# Designing a nanobody against FliS

The target is the flagellar protein FliS: MSFAHNQAMSAYRTAAAQVPPNVAVVKLYDLAIRSIRLAIVSLGEGKVEDTYIAVNKACQVLRGLTSNLRFSPDNDMADTLKSTYVANMIALHTAFGKPDAARRYAQIAEGLLELRNAWADIAGMPRAKSLLQRSTSNAVRTPL

The starting nanobody, numbered sequentially rather than by an antibody scheme: EVQLVESGGGLVQAGGSLRLSCVASGITIRYRIMAWYRQPPGNERDWVATILASLQSYADSVKGRFTVSRDNAKNTLYLQMNSLEPEDTATYYCWDHKDQIWGQGTLVTVSS

Here is the predicted structure of the unmutated complex.
């Protein structure tokens, strides 16, 4: 998730000057990330069904983001995003039921947070903090 | 050709309700990321609500009062607005994320 992700982030910033605000998309990323974080909490409480429901909600958001991509022969931004969303959906499904599921969910959520903040920059919205940074900064509770 | 046409705006007293419609042509909205935005007089466009399949998201200022929904048979997006306040006065725009198409807007005026 390093070099290809960094290329996607760079392409986003170049396009930002030409693209209308995408608050709607940022809020969908927030929903996906929140759903993955809920899966982590539910897993830690032993609530297997709630974990599964939360993972499926995150996948539903990612599937919707994928189907709403606009492809262009002039650049590969949508192709890169599609590959990323598909890989994250696979990673979420693969992690379910594994001994290290919570760690895998956290990694997926962090990767999505980086993309969310790239969209937030384009939309003129504030960046959200990572779960690890919130832990070290006496976590500021967001109102939702 | 993709077109989004809003309707249902008008003058309403505070506390009242309106339902806005956005009829889409040239696309099928069933699985589209669709949103409502509003532009108060003299201000920038603000996000109101998003719908994706069965998922919805709302701006804090409208939660509990506004509901976004879709009728797939009519290819129409709705915004049900209840408990309207003068601060809800704006031109409301329907937006399709994938093709980045805006409607022409429909004016809602809420009088005190």
């Amino acid at each position: 998730m390093s070099f290809a992700h960094n290329q996607a982030m760079s392409a986003y910033r170049t396009a930002a000057a030409q693209v209308p605000p995408n608050v709607a998309v940022v809020k969908l990323y927030d929903l996906a990330i929140r759903s993955i974080r809920l899966a982590i909490v539910s897993l830690g409480e032993g609530k297997v069904e709630d974990t599964y429901i939360a993972v499926n909600k995150a996948c539903q958001v990612l599937r919707g983001l994928t189907s709403n991509l606009r492809f262009s022969p002039d650049n590969d931004m949508a192709d890169t995003l599609k590959s990323t969303y598909v890989a994250n959906m696979i990673a979420l499904h693969t992690a379910f039921g594994k001994p290290d599921a919570a760690r895998r969910y956290a990694q997926i959520a962090e990767g999505l947070l980086e993309l969310r903040n790239a969209w937030a920059d384009i939309a003129g919205m504030p960046r959200a903090k990572s779960l690890l940074q919130r832990s070290t900064s006496n976590a500021v509770r967001t109102p939702l | 050709e993709v077109q989004l046409v809003e309707s249902g705006g008008g003058l309403v007293q505070a506390g009242g309700s309106l339902r806005l419609s956005c009829v889409a042509s040239g696309i099928t909205i069933r699985y589209r990321i669709m949103a409502w935005y509003r532009q108060p007089p003299g201000n920038e466009r603000d996000w109101v609500a998003t719908i994706l399949a069965s998922l919805q998201s709302y701006a804090d200022s409208v939660k509990g009062r506004f509901t976004v929904s879709r009728d797939n048979a009519k290819n129409t997006l709705y915004l049900q607005m209840n408990s309207l306040e003068p601060e809800d006065t704006a031109t409301y725009y329907c937006w399709d994320h994938k093709d980045q198409i805006w409607g022409q807007g429909t004016l809602v005026t809420v009088s005190s």

All structures and outcomes here are computer predictions of binding, not measurements.

## CDR2 and its neighbours

The first variant is L52I+L55V. The binder's Leu52 rests on FliS Leu28 and Gly64, while its Leu55 meets FliS Leu31, Lys57, Gln60 and Val61. The modelled interface deteriorates sharply, leaving no reliable pose. Both new side chains branch close to the backbone, which may cost them leucine's fit.

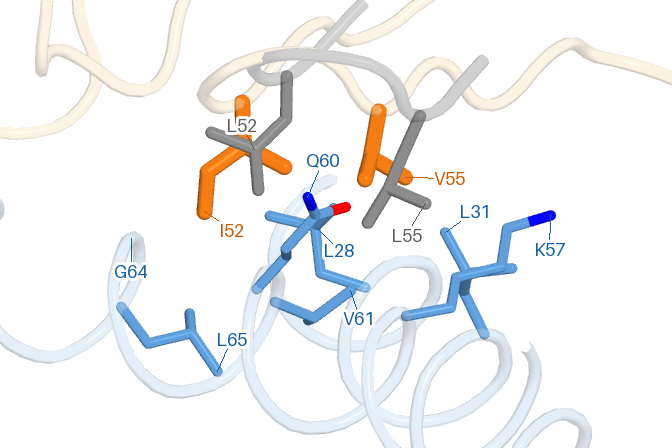
L52I+L55V near FliS Leu28, Leu31 and Val61, with old side chains gray, new ones orange and target residues blue. These views use one predicted model apiece and draw its polar contacts as dashes; only those that persist from model to model count as bonds in the text.

Y31E+T50Y alters Tyr31, whose backbone hydrogen-bonds to FliS Asn68, and Thr50, which touches FliS Ala24 and Leu28. The interface deteriorates, and the binder's placement becomes uncertain. Tyrosine may be too large for position 50.

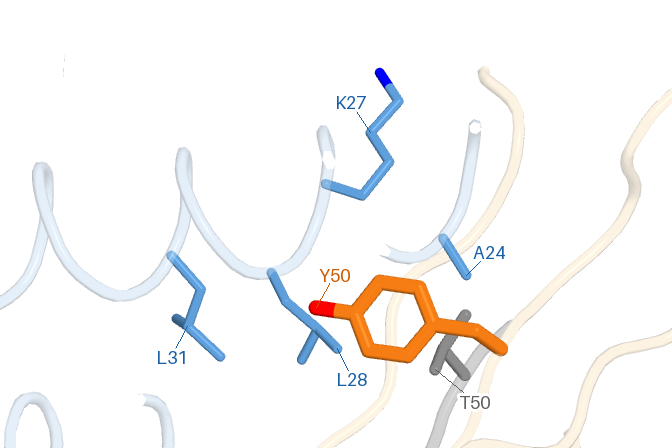
T50Y beside FliS Ala24, Lys27 and Leu28.

L52M+L55F revisits the leucines facing FliS Leu28 and Val61. The modelled interface deteriorates, with no dependable pose. Both replacements are hydrophobic, so shape probably matters here too.

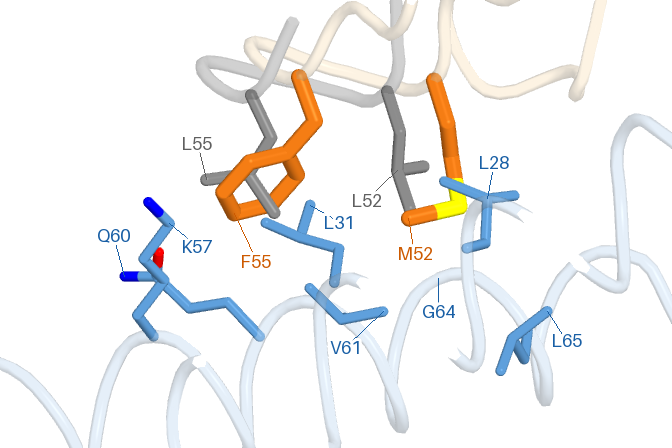
L52M+L55F near FliS Leu28, Leu31 and Val61.

## CDR1 and CDR3 around FliS Asn68

In R32I+K98R, the outgoing Arg32 grazes FliS Asn68, while Lys98 lies against that residue and hydrogen-bonds to the backbone of FliS Ser67. A large deterioration follows, without a clear pose to explain it.

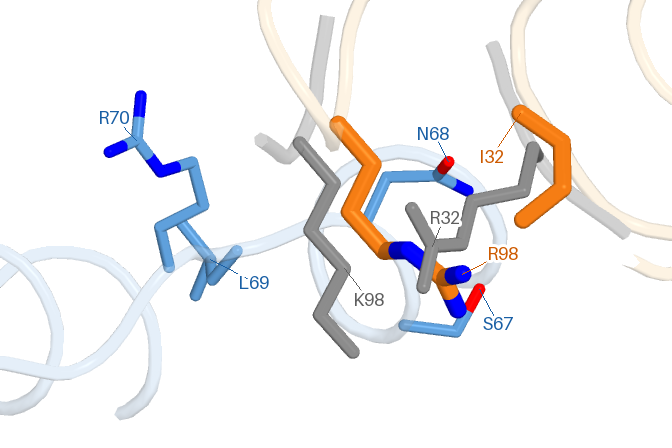
R32I+K98R beside FliS Ser67, Asn68 and Arg70.

R32Y+Q100W replaces the same arginine along with Gln100, which has no consistent partner on FliS. The interface deteriorates badly and the pose is unresolved. The sparse original contacts do not explain why.

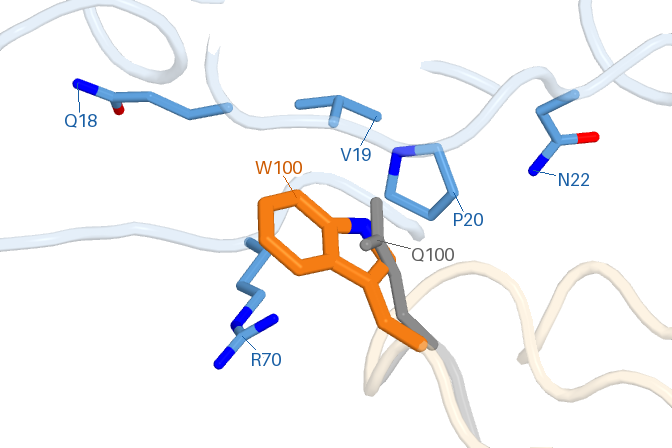
Q100W near FliS Pro20, Asn22 and Arg70.

## Along the FliS helices

S54G+H97P changes Ser54, which brushes FliS Gln60, and His97, which sits against FliS Val25. The modelled interface deteriorates severely. No trustworthy pose emerges, but glycine loosens a backbone and proline restricts it, so either could disturb its loop.

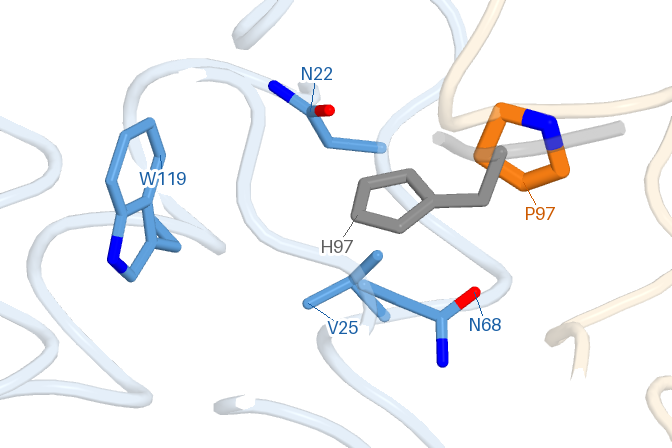
H97P near FliS Asn22, Val25 and Asn68.

Y31H+S57M replaces Tyr31, bonded through its backbone to FliS Asn68, and Ser57, which just reaches FliS Lys27. The interface improves, and this variant becomes the current lead. His31 keeps the backbone bond, while Met57 lies across FliS Lys27, Leu28 and Leu31. That added hydrophobic packing is the likelier cause, though neither replacement is tested alone.

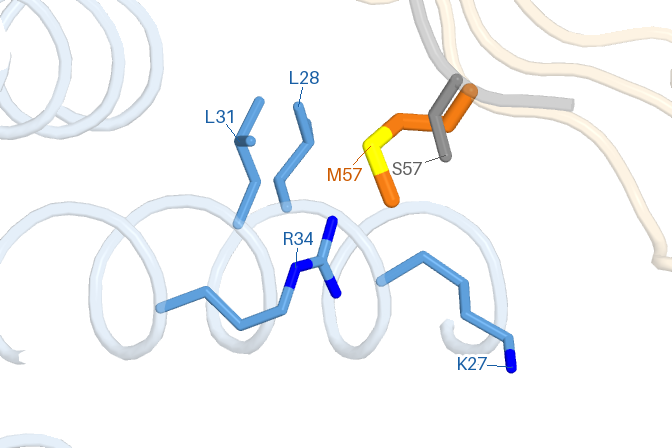
S57M beside FliS Lys27, Leu28 and Leu31.

R32G+T50E+L55F+D99Q spans all three loops. Thr50 meets FliS Ala24 and Leu28, and the binder's Leu55 meets FliS Leu31, Gln60 and Val61. Its Arg32 and Asp99 skim FliS Asn68 and Arg70, respectively. The interface deteriorates steeply, with no settled pose. Burying glutamate's charge against nonpolar residues is one plausible cost.

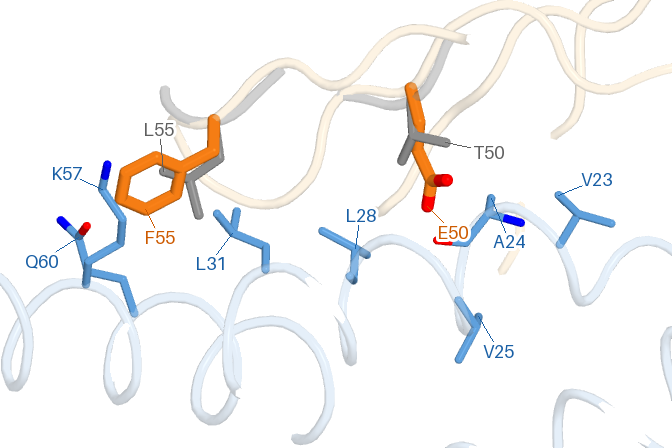
T50E+L55F laid onto the earlier pose, near FliS Ala24, Leu28 and Leu31.

R32N+I33V changes the peripheral Arg32 together with Ile33, which contacts FliS Leu28, Leu65 and Asn68 and bonds to the last through its backbone. Deterioration is large, and the binder cannot be placed reliably. Valine may be too short to fill isoleucine's space.

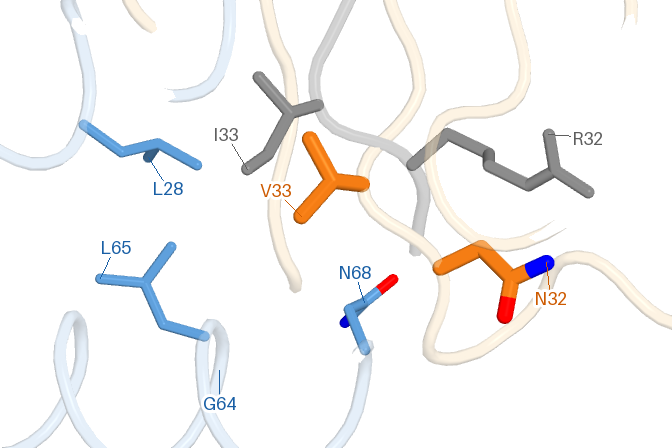
R32N+I33V near FliS Leu28, Leu65 and Asn68.

L52F+L55Y+K98R+D99N replaces both helix-facing leucines, plus Lys98, now against FliS Asn68 and Leu69, and the binder's Asp99, at the edge of FliS Arg70. The modelled interface deteriorates greatly. The pose is uncertain, but aromatic rings may crowd the leucine sites.

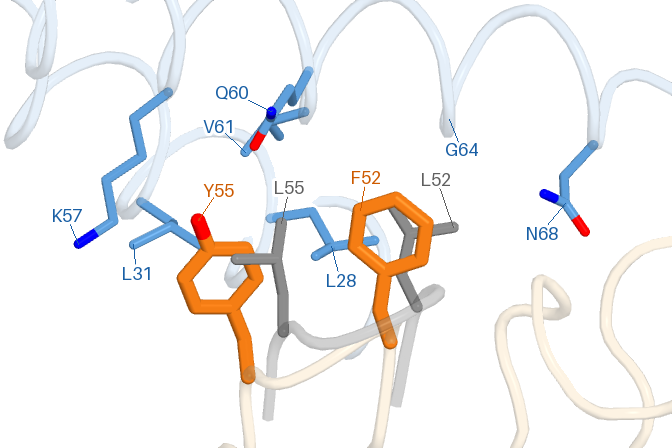
L52F+L55Y near FliS Leu28, Gln60 and Val61.

## CDR3 and the FliS loops

In R32D+W95Q+H97G+D99F, the old Trp95 and His97 rest on FliS Pro21 and Val25, respectively, while the binder's Arg32 and Asp99 only graze FliS Asn68 and Arg70. The modelled interface improves greatly, making this the current lead.

The pose shifts. Gly97 hydrogen-bonds through its backbone to FliS Asn22, and Phe99 settles against FliS Arg70. The binder's Gln95 and Asp32 make only glancing contact. Elsewhere, its Tyr37, Lys98 and Gln100 gain packing against FliS Val23, Arg70 and Pro20, respectively. In exchange, Ile33 leaves FliS Leu65, Trp47 leaves FliS Ala24, and Tyr37 loses a bond to the backbone of FliS Pro21.

Removing bulk at 95 and 97 may let CDR3 reseat itself, and an aromatic ring suits arginine's flat, charged end. No single replacement can be credited, however.

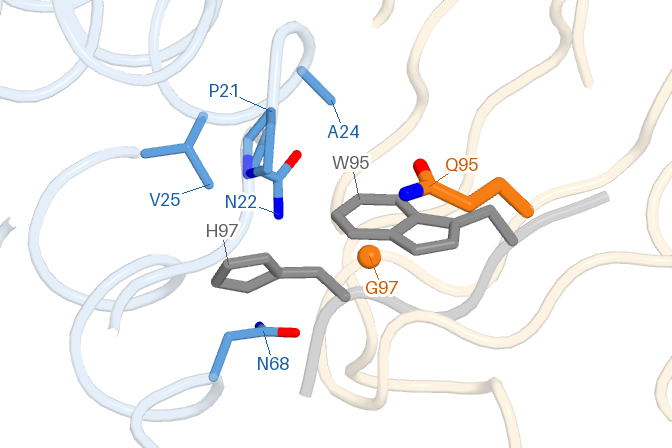
W95Q+H97G near FliS Pro21, Asn22 and Val25.

## The patch around FliS Leu28

I33R+L52F changes Ile33 and Leu52, which share FliS Leu28 and also touch FliS Asn68 and Gly64, respectively. The interface deteriorates heavily and no clear pose remains. A charge and a larger ring probably suit this nonpolar patch poorly.

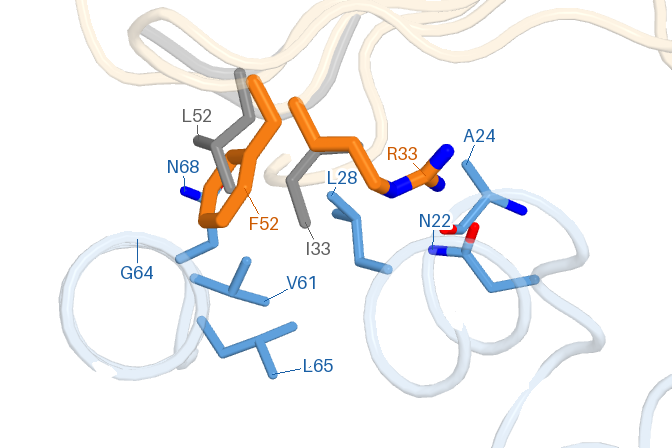
I33R+L52F laid onto the earlier pose, near FliS Leu28, Gly64 and Asn68.

T50S+F99Y removes a methyl group from Thr50, which contacts FliS Ala24 and Leu28, and adds a hydroxyl to Phe99, the partner of FliS Arg70. The result is a large deterioration. Ser50 only brushes FliS Ala24, and Tyr99 scarcely reaches FliS Arg70. The binder's Tyr37 and Met57 lose packing on FliS Val23 and Leu31, and its Gly97 loses the bond to FliS Asn22. Small chemical changes seem able to loosen the fit well beyond their own sites.

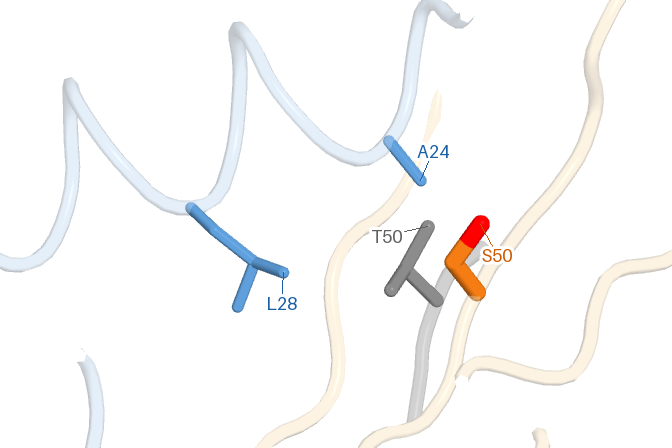
T50S beside FliS Ala24 and Leu28.

A53G+M57L replaces Ala53, which has no stable target contact, and Met57, which spans FliS Lys27, Leu28 and Leu31. The modelled interface improves, and both replacements join the current lead. Leu57 keeps the same partners and Gly53 gains none, so the contacts do not explain the gain. Leucine's lower flexibility or glycine's backbone freedom might help.

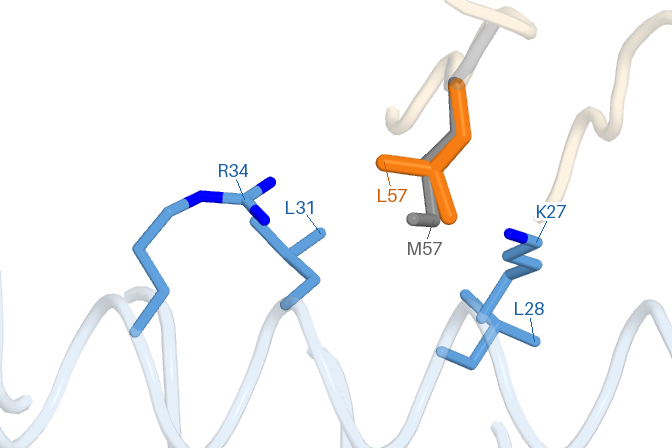
M57L near FliS Lys27, Leu28 and Leu31, with the old binder laid onto the new pose.

I33L+L52F+S54G+L57W alters Ile33, Leu52 and Leu57, all touching FliS Leu28, along with Ser54, now hydrogen-bonded to FliS Gln60. The interface deteriorates sharply, without a credible pose. The rings may overfill the patch, and glycine lacks serine's hydrogen-bonding hydroxyl.

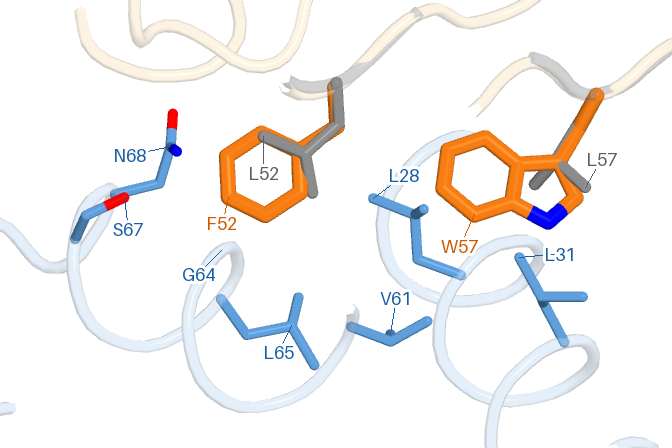
L52F+L57W laid onto the earlier pose, near FliS Leu28, Leu31 and Gly64.

## Binder positions 57 and 99

H31Y+L57S+G97H+F99D restores four starting residues. The outgoing His31 and Gly97 make backbone bonds to FliS Asn68 and Asn22, Leu57 covers the FliS Leu28 patch, and Phe99 meets FliS Arg70. The modelled interface deteriorates severely. Tyr31 keeps its bond, but Ser57 and Asp99 hardly touch the target, His97 trades the bond for packing on FliS Val25, and Gln100 leaves FliS Pro20. Lost packing at 57 and 99 probably contributes.

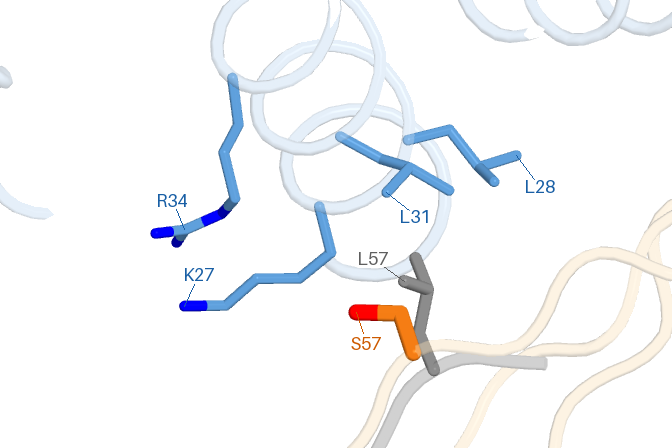
L57S beside FliS Lys27, Leu28 and Leu31.

H31Y+D32R+L57S+F99D repeats three of those reversions, but keeps Gly97 and replaces Asp32, which skims FliS Asn68. Again the deterioration is large. Tyr31 holds its bond, Ser57 and Asp99 make only faint contact, and Lys98 loses its bond to FliS Ser67 and its packing on FliS Arg70. Keeping Gly97 is apparently not enough to offset these changes.

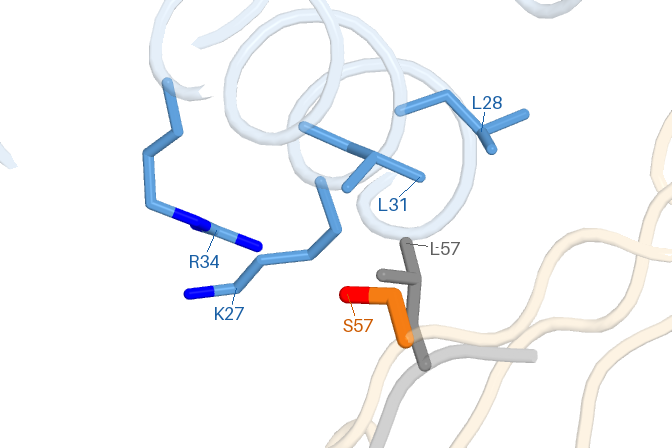
L57S near FliS Lys27, Leu31 and Arg34.

## The whole interface

The best design carries Y31H+R32D+A53G+S57L+W95Q+H97G+D99F. Its interface is confidently modelled and greatly improved over the start.

Its sequence: EVQLVESGGGLVQAGGSLRLSCVASGITIRHDIMAWYRQPPGNERDWVATILGSLQLYADSVKGRFTVSRDNAKNTLYLQMNSLEPEDTATYYCQDGKFQIWGQGTLVTVSS

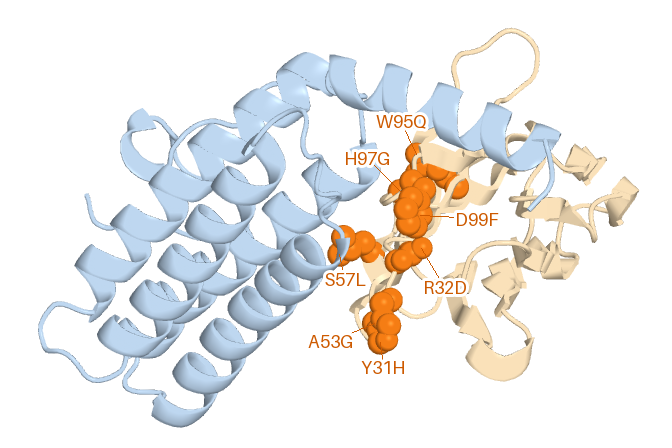
The final complex, with FliS pale blue, the binder pale orange and side chains that differ from the start as orange spheres.

The predictions favor closely fitted, medium-sized side chains on the FliS helices. The binder's Ile33, Thr50, Leu52 and Leu57 surround FliS Leu28, and its Leu55 covers FliS Leu31, Gln60 and Val61. The framework aromatics Tyr37 and Trp47 extend this surface over FliS Val23.

At the FliS loops, they favor a CDR3 with less bulk at 95 and 97, and with Lys98 and Phe99 against FliS Arg70. Hydrogen bonds complete the fit: the binder's backbone at 31 and 33 to FliS Asn68, Gly97 to FliS Asn22, Ser54 to FliS Gln60, and Lys98 to FliS Ser67.

They disfavor aromatic rings at 50, 52, 55 and 57, charges or shorter side chains at 33 and 50, and serine at 57. Even conservative swaps at 52, 55, 98 and 99 accompany poorer modelled interfaces. Because every variant combines replacements, these preferences describe combinations more firmly than any single position.